# Nanobody variants against the Araucariaceae WPP domain-containing protein

The target is a WPP domain-containing protein from Araucariaceae.

Target sequence: MAASQFSFSLWPPSERTRAAVVERMEKTLSSPSVLSKKYGQFDTEQAYSVAKRIEEEAFAASKDAATSESGDNGSHVLQFYSKEISKRMLEAAKSHASNQNTPHDNHSVSQEGAPNPATQASDS

Starting nanobody, the first baseline: QVQLQESGGGLVQPGGSLRLSCAASGTTYLILWMGWYRQAPGKERELVASILSDIAAKYAESVEGRFTISRDNVKNTLYLQMNSLKPEDTAMYYCRDNNEPSWGQGTQVTVSS

Computed backbone of the complex, before any changes:
Amino acid sequence: MAASQFSFSLWPPSERTRAAVVERMEKTLSSPSVLSKKYGQFDTEQAYSVAKRIEEEAFAASKDAATSESGDNGSHVLQFYSKEISKRMLEAAKSHASNQNTPHDNHSVSQEGAPNPATQASDS
Amino acid sequence: QVQLQESGGGLVQPGGSLRLSCAASGTTYLILWMGWYRQAPGKERELVASILSDIAAKYAESVEGRFTISRDNVKNTLYLQMNSLKPEDTAMYYCRDNNEPSWGQGTQVTVSS
């Protein structure tokens, strides 16, 4: 439905839009929110640094997903991008909580290194 | 889980206006990409307007200039201001948080004299 229902593609977001995404992520991490109430609030500089990294990683992963041309107006790629951001935000918040609580937890999520550009399985 | 509740639909004359609301509640981490969709009888559900974050609004060609999507991040509420309504806008309207697979029940908009 690329050309007949929308006169433009949803993907990729502009640089200005990507900056707005980073700002919203930063605010979610550094202000009272569902996420920060559960896992701890980042300070502003830390939140910006983490938000920037996550957005760049999500965008890069989404470019790989875009190579296969699904035949929509970029909706599936944008959905993938949004989902990658949410997943990475949660992972970062959990890692932040572990660092603040003197992590000696041998059973919890490891802080790094989900290794994968899993070939495609974005699993929950 | 996010819960979505649409409201604001109704019967309106051609040329009239309605404002739809979509309240999101429940457990959510970040609602980044949201949109309004509509489904007329016998047709597929189609994207009408979307907003990424709170600045990148995009519209279907058939509604551009007449509809405005907006978002109140404090209330977690998405809005669709619909002006200059036409009979072909008659449909069930749904909001969606595109990070989640859930849909609301929709709100009916009927444009008829």
């Amino acid at each position: 439905m690329a050309a007949s229902q929308f006169s433009f593609s949803l993907w990729p977001p502009s640089e200005r839009t990507r900056a707005a995404v980073v700002e919203r992520m930063e605010k979610t991490l550094s202000s009272p929110s569902v996420l920060s109430k559960k896992y701890g609030q980042f300070d502003t500089e830390q939140a910006y640094s983490v938000a920037k990294r996550i957005e760049e990683e999500a965008f890069a992963a989404s470019k790989d997903a875009a190579t296969s041309e699904s035949g929509d107006n970029g909706s599936h790629v944008l959905q993938f991008y949004s989902k990658e951001i949410s997943k990475r935000m949660l992972e970062a918040a959990k890692s932040h909580a572990s660092n603040q609580n003197t992590p000696h937890d041998n059973h919890s999520v490891s802080q790094e290194g989900a290794p994968n550009p899993a070939t495609q399985a974005s699993d929950s | 889980q996010v819960q979505l509740q649409e409201s604001g639909g109704g019967l309106v004359q051609p040329g009239g206006s309605l404002r739809l609301s979509c309240a999101a509640s429940g457990t959510t981490y970040l609602i980044l990409w949201m949109g309004w969709y509509r489904q007329a009888p016998g047709k597929e559900r189609e994207l009408v307007a979307s907003i990424l974050s709170d600045i990148a609004a995009k519209y279907a060609e058939s509604v551009e200039g007449r509809f405005t999507i907006s978002r109140d991040n404090v209330k977690n509420t998405l809005y669709l201001q619909m002006n200059s309504l036409k009979p072909e806008d008659t449909a069930m309207y749904y909001c969606r948080d595109n990070n989640e697979p859930s849909w609301g029940q929709g709100t009916q908009v009927t444009v008829s004299s």

The structures on this page, and the verdicts on which variant binds better, come from computed predictions, not from measured affinities.

## 1. Y59L

The replacement is Y to L at position 59, at the end of CDR2. Predicted binding by the Y59L variant resembles that of the baseline. Y59 only grazes the target's F6 and F8, and L59 has no lasting contact of its own. A56 and N73 lose their packing on T17 and R24, and N99 loses its H-bond to S86, while L30 gains packing on M25. The likely reading is that Y59 sits too far out to contribute much. The baseline stays as it is.

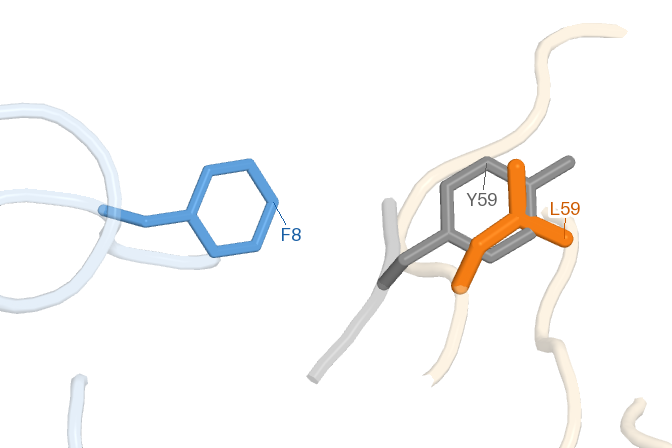
Y59L beside the target's F8, with the old side chain in gray, the new one in orange and the target residue in blue. Throughout, dashed lines are the polar contacts of just the one model drawn; the description keeps to bonds found in a majority of the models.

## 2. Y29S

The replacement is Y to S at position 29, in CDR1. Swapped into the baseline, it is not expected to alter binding to the target. Y29 packs on the target's L35 and L90, whereas the much smaller S29 only brushes T28 and L35. Losing that aromatic surface at no predicted cost suggests that the tyrosine's packing is worth little here. The baseline is unchanged.

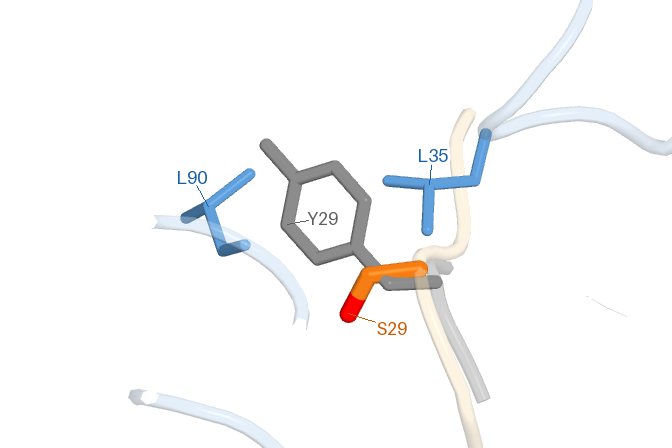
Y29S beside the target's L35 and L90.

## 3. I55A

The replacement is I to A at position 55, in CDR2. As a variant of the baseline, I55A is predicted to be an equally effective binder of the target. I55 packs on the target's A20, and A55 keeps only a light touch on the same residue. Alanine offers less greasy surface than isoleucine, but A20 is itself small, so there is probably little packing to lose. The baseline stays.

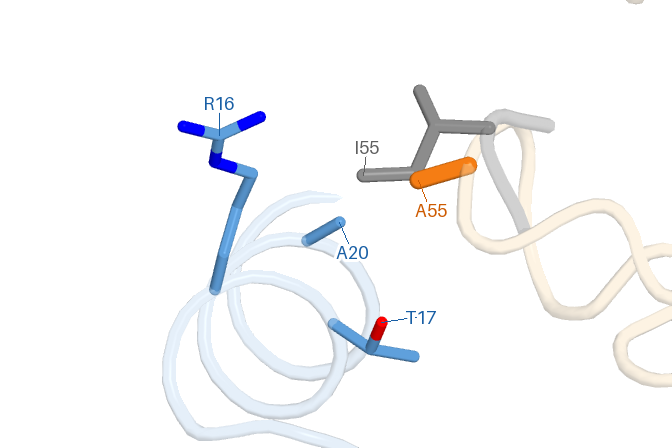
I55A beside the target's R16, T17 and A20.

## 4. T28Y and N99T

Two replacements come together: T to Y at position 28, in CDR1, and N to T at position 99, in CDR3. Were the binder to take on both, the predicted result would be an improvement in binding. T28 grazes the target's V34, and Y28 grazes both V34 and L35. N99 packs on S82 and H-bonds to S86. T99 instead H-bonds to S82, packs on S82 and K83, and makes a backbone H-bond to Q79.

These gains outweigh some losses in CDR2, where S53 gives up its H-bond to the backbone of A20. Threonine offers both a hydroxyl and a methyl group, which may suit this mixed patch, but the pair is tested only together, so neither replacement can claim the credit. The double variant becomes the baseline.

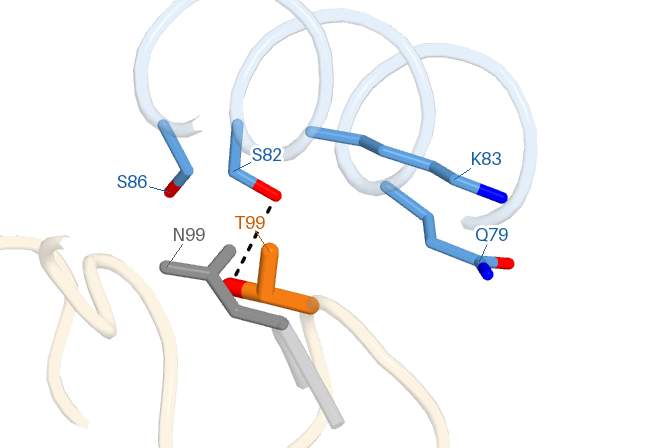
N99T beside the target's Q79, S82, K83 and S86.

## 5. T99V

The replacement is T to V at position 99. T99V vs. the baseline, on predicted binding: advantage to the baseline. V99 keeps the backbone H-bond to the target's Q79 and the packing on S82 and K83, but the H-bond to S82 is gone. Valine is close to threonine in size and has no hydroxyl, so the missing H-bond is a plausible cause. L30 and E100 also lose contacts, with S86 and K83, which may add to the effect. The baseline stays.

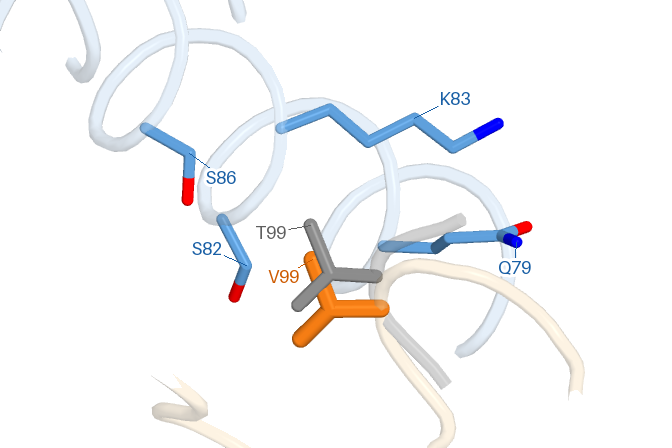
T99V beside the target's Q79, S82, K83 and S86.

## 6. T99S

The replacement is T to S at position 99. Record — T99S, standing against the baseline: predicted to underperform it. Serine keeps a hydroxyl, yet S99 merely grazes the target's S82, and the H-bonds to S82 and Q79 both disappear. K58 and N73 gain H-bonds elsewhere, to the backbone of S9 and to R24, without making up the difference. Since serine lacks only threonine's methyl group, that small greasy contact probably helps to hold the residue in place. The baseline is unchanged.

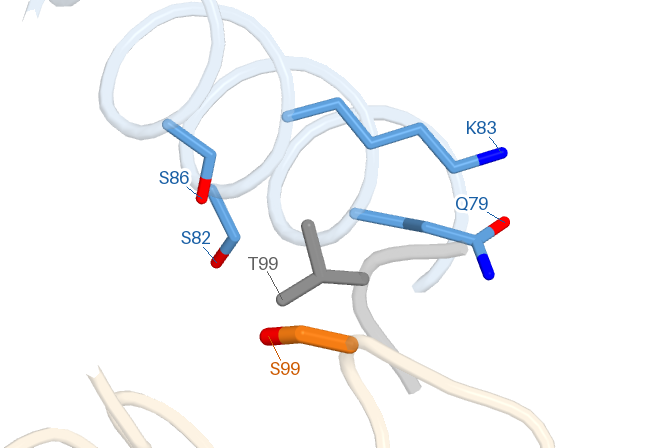
T99S beside the target's Q79, S82, K83 and S86.

## 7. L32Y and A56S

Two replacements come together: L to Y at position 32, in CDR1, and A to S at position 56, in CDR2. Predicted binding by the double variant trails that of the baseline by a wide margin. L32 packs on the target's V21, Y81 and S82, while Y32 finds no lasting contact and the whole binder shifts. S56 does gain an H-bond to T17 and packs on it. A bulkier, more polar side chain at position 32 may not fit where leucine sits, though this pair alone cannot settle which replacement does the harm. The baseline stays.

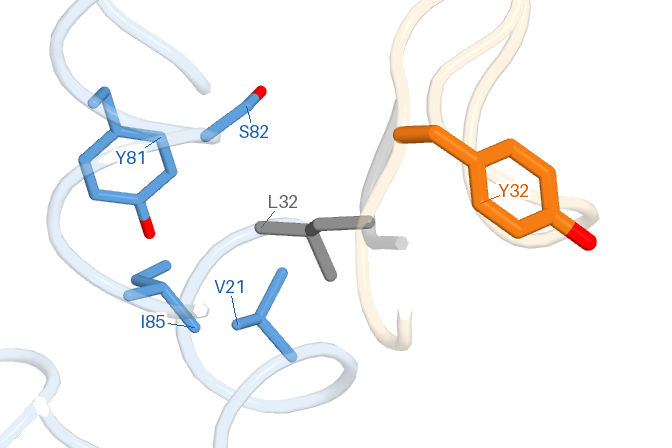
L32Y beside the target's V21, Y81, S82 and I85.

## 8. L32F

The replacement is L to F at position 32. Swapped into the baseline, it is predicted to impair binding to the target severely. F32 does not lack contacts: it packs on the target's R24, M25 and I85 in place of V21, Y81 and S82. The binder moves to allow this, and T99 loses its backbone H-bond to Q79 while E100 loses its packing on K83. Phenylalanine is as greasy as leucine but larger, so size, rather than polarity, looks like the problem. The baseline stays.

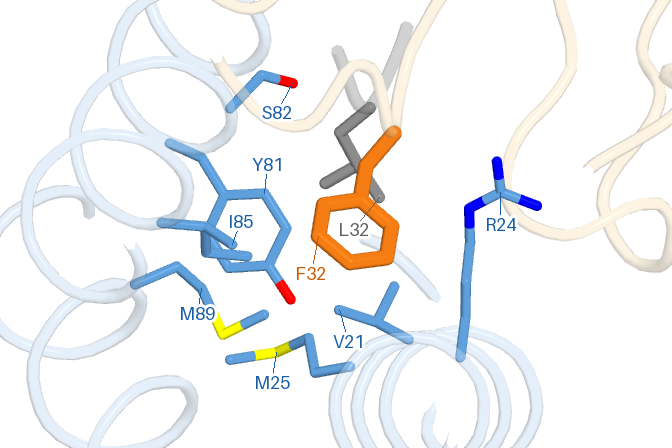
L32F beside the target's V21, R24, M25, Y81, S82, I85 and M89.

## 9. E100S

The replacement is E to S at position 100, in CDR3. As a variant of the baseline, E100S is predicted to be a weaker binder of the target. E100 packs on the target's K83, and S100 has no lasting contact. The backbone H-bond to Q79 also passes from T99 to its neighbor N98. Glutamate is negatively charged and K83 positively charged, so the swap probably gives up a favorable attraction as well as the packing. The baseline is unchanged.

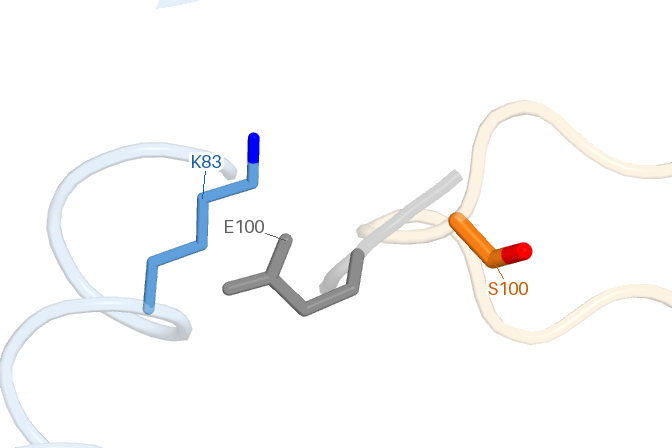
E100S beside the target's K83.

## 10. T99F

The replacement is T to F at position 99. Were the binder to take on T99F, the predicted result would be no change in binding. F99 gives up the H-bonds to the target's Q79 and S82 and packs on K83 and S86 instead. The binder shifts, W33 loses its packing on L10 and S75, and E61 gains contacts with Q5 and S7. A large aromatic surface may repay the lost H-bonds by another route, one that the smaller valine and serine cannot take. The baseline stays.

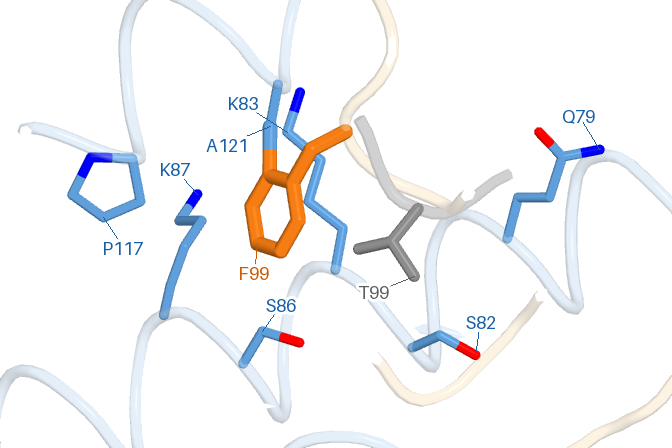
T99F beside the target's Q79, S82, K83, S86, K87, P117 and A121.

## 11. Y28L and T99S

Two replacements come together: Y to L at position 28 and T to S at position 99. Y28L with T99S vs. the baseline, on predicted binding: advantage to the baseline. L28 packs on the target's V34, a firmer contact than Y28 makes. S99 only grazes Q79, S82 and K83, and E100 loses its packing on K83. T99S is also predicted to weaken binding when made alone, so it may account for the deficit, and the effect of Y28L remains open. The baseline is unchanged.

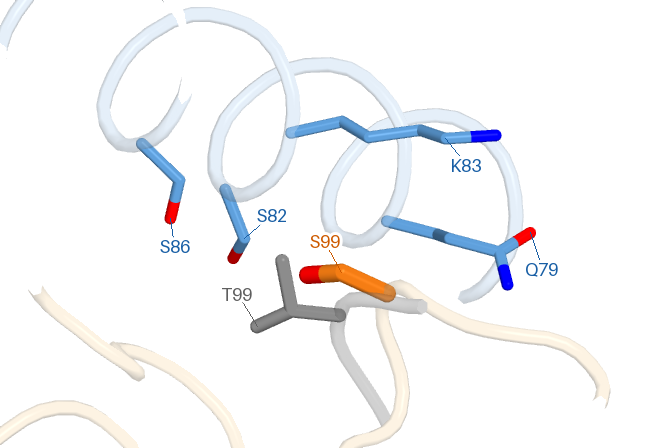
T99S beside the target's Q79, S82, K83 and S86.

## 12. L32Y

The replacement is L to Y at position 32, this time by itself. Record — L32Y, standing against the baseline: predicted to underperform it by a wide margin. The prediction does not settle on a reliable placement for this variant, so there are no contacts to compare with leucine's packing on the target's V21, Y81 and S82. The replacement is thus enough to cause a large predicted loss without A56S. As with phenylalanine, the larger ring is a likely culprit. The baseline stays.

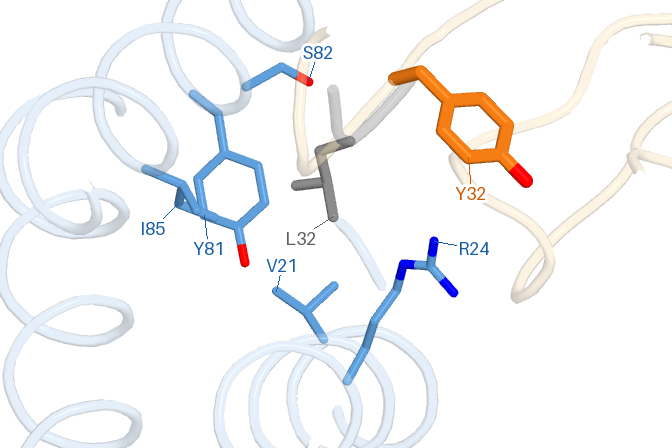
L32Y beside the target's V21, R24, Y81, S82 and I85.

## 13. Y29V

The replacement is Y to V at position 29. Predicted binding by the Y29V variant surpasses that of the baseline. In this baseline Y29 has no lasting contact with the target, whereas V29 packs on L35, S86 and L90. N73 also gains an H-bond to R24, although E100 loses its packing on K83. A compact, greasy side chain probably suits the leucines here better than a bulky tyrosine with its polar hydroxyl. The Y29V variant becomes the baseline.

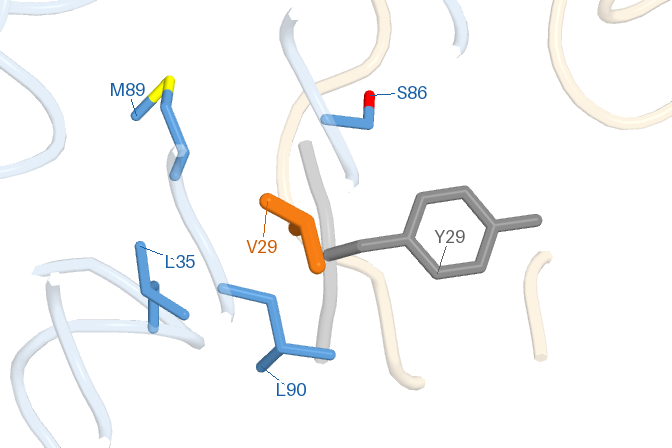
Y29V beside the target's L35, S86, M89 and L90.

## 14. S53R

The replacement is S to R at position 53, in CDR2. Swapped into the baseline, it is predicted to impair binding to the target severely. S53 packs on the target's V21. R53 packs on R24 instead, which puts its positive charge close to those of R24 and K27. In CDR1, Y28 loses its packing on V34, and V29 loses its packing on L35 and S86. Repulsion between like charges is the likely reason, with arginine's bulk perhaps adding to it. The baseline stays.

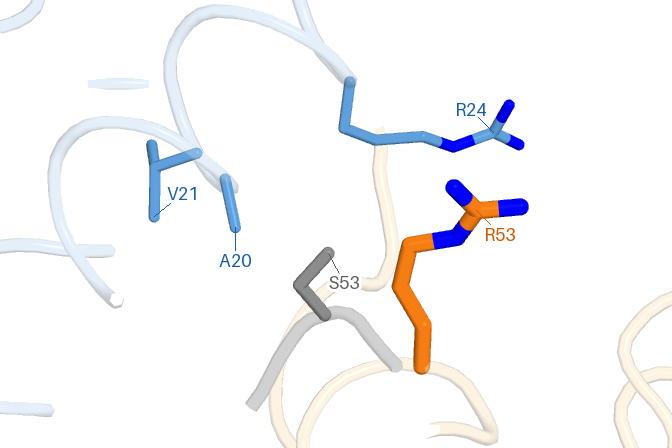
S53R beside the target's A20, V21 and R24.

## 15. Y28K and S50F

Two replacements come together: Y to K at position 28 and S to F at position 50, in CDR2. As a variant of the baseline, the pair is predicted to be a far weaker binder of the target. Y28 packs on the target's V34, which K28 only grazes. F50 packs on L10, where S50 has just a light touch, but W33 and K58 lose their own packing on L10. A charged lysine is a poor match for greasy V34, and F50 may crowd its neighbors, but the two effects cannot be separated. The baseline is unchanged.

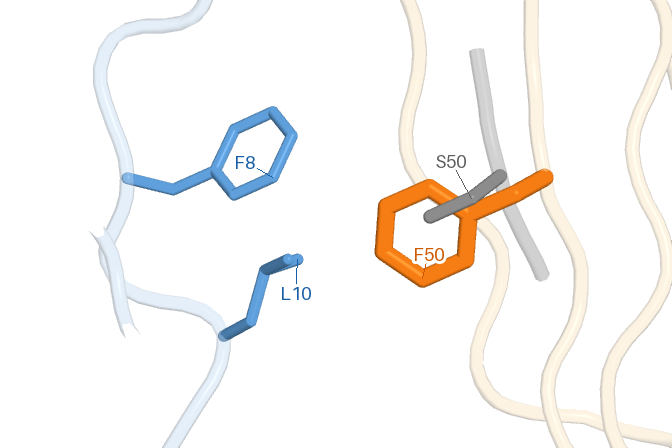
S50F beside the target's F8 and L10.

## 16. I31L

The replacement is I to L at position 31, in CDR1. Were the binder to take on I31L, the predicted result would be an improvement in binding. The residue's own contacts do not explain it, since I31 and L31 both just graze the target's R24. The changes are next door: L30 gains a backbone H-bond to R24 and packing on M25, and V29 trades L35 and L90 for M89. The two side chains are equally greasy and differ only in shape, so any benefit is probably indirect. The I31L variant becomes the baseline.

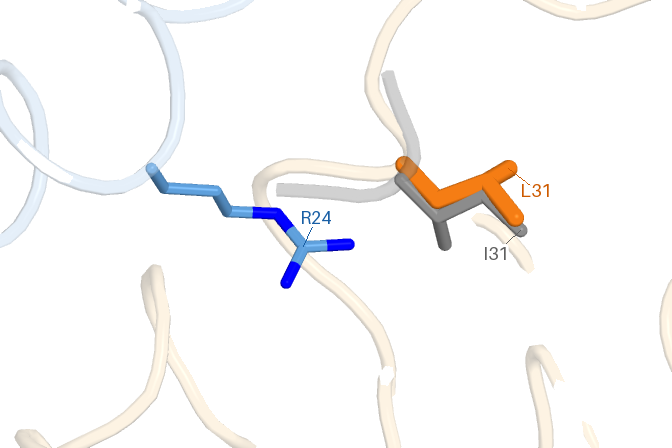
I31L beside the target's R24.

## 17. S53H

The replacement is S to H at position 53. S53H vs. the baseline, on predicted binding: a large advantage to the baseline. S53 H-bonds to the backbone of the target's A20 and packs on A20 and V21. H53 packs on A20 and R24 without that H-bond, and the neighboring D54 loses its salt bridge with R24. Histidine is much larger than serine, so it probably disturbs a close fit. The baseline stays.

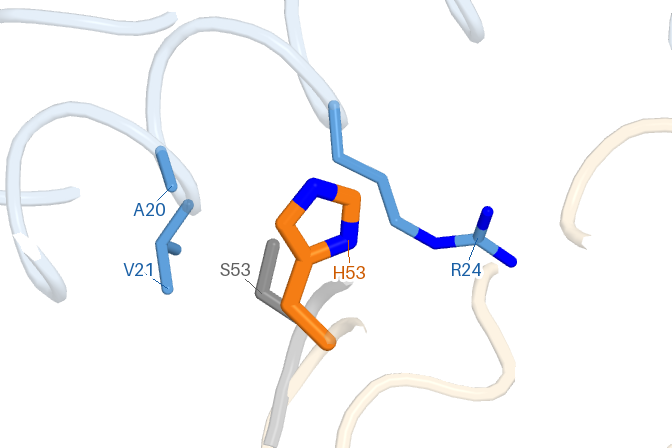
S53H beside the target's A20, V21 and R24.

## Best design

The best design is the I31L variant, which carries T28Y, Y29V, I31L and N99T relative to the start. It is predicted to bind far better than the starting nanobody.

Final sequence: QVQLQESGGGLVQPGGSLRLSCAASGTYVLLLWMGWYRQAPGKERELVASILSDIAAKYAESVEGRFTISRDNVKNTLYLQMNSLKPEDTAMYYCRDNTEPSWGQGTQVTVSS

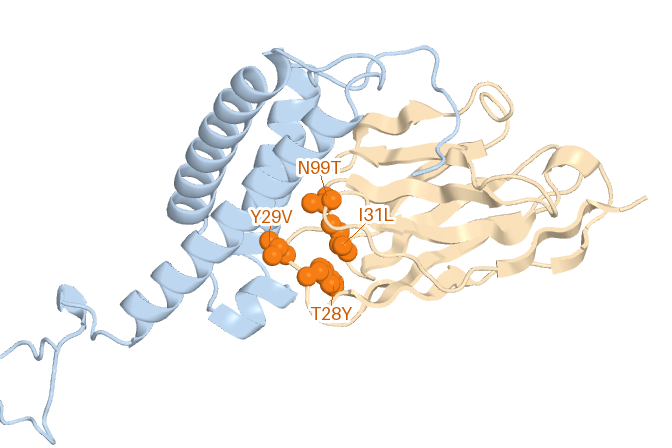
The whole final complex, with the target in pale blue, the binder in pale orange and the side chains that differ from the start as orange spheres.

## What this target wants from a binder

The predictions favor a greasy CDR1 set against the target's helices. Position 32 wants leucine, packed on V21 and S82; both aromatic replacements are predicted to cost a great deal. Position 29 favors compact valine near S86 and M89, while serine merely equals tyrosine in the original background. Leucine is preferred at position 31 for reasons its own contacts do not show. Tyrosine at position 28 belongs to a successful pair, but its separate worth is untested.

In CDR2, position 53 wants a small, polar serine beside A20 and V21. Large side chains are best avoided there, above all positively charged ones, because R24 and K27 are close by. D54 forms a salt bridge with R24 in the final model, which makes it sensible to keep, though it is never replaced. Positions 55 and 59 look tolerant in the starting background.

In CDR3, position 99 favors threonine, whose hydroxyl and methyl group both appear useful against S82 and K83. Valine and serine fall short, and phenylalanine draws level only by a different set of contacts. Position 100 favors glutamate over serine beside the positively charged K83.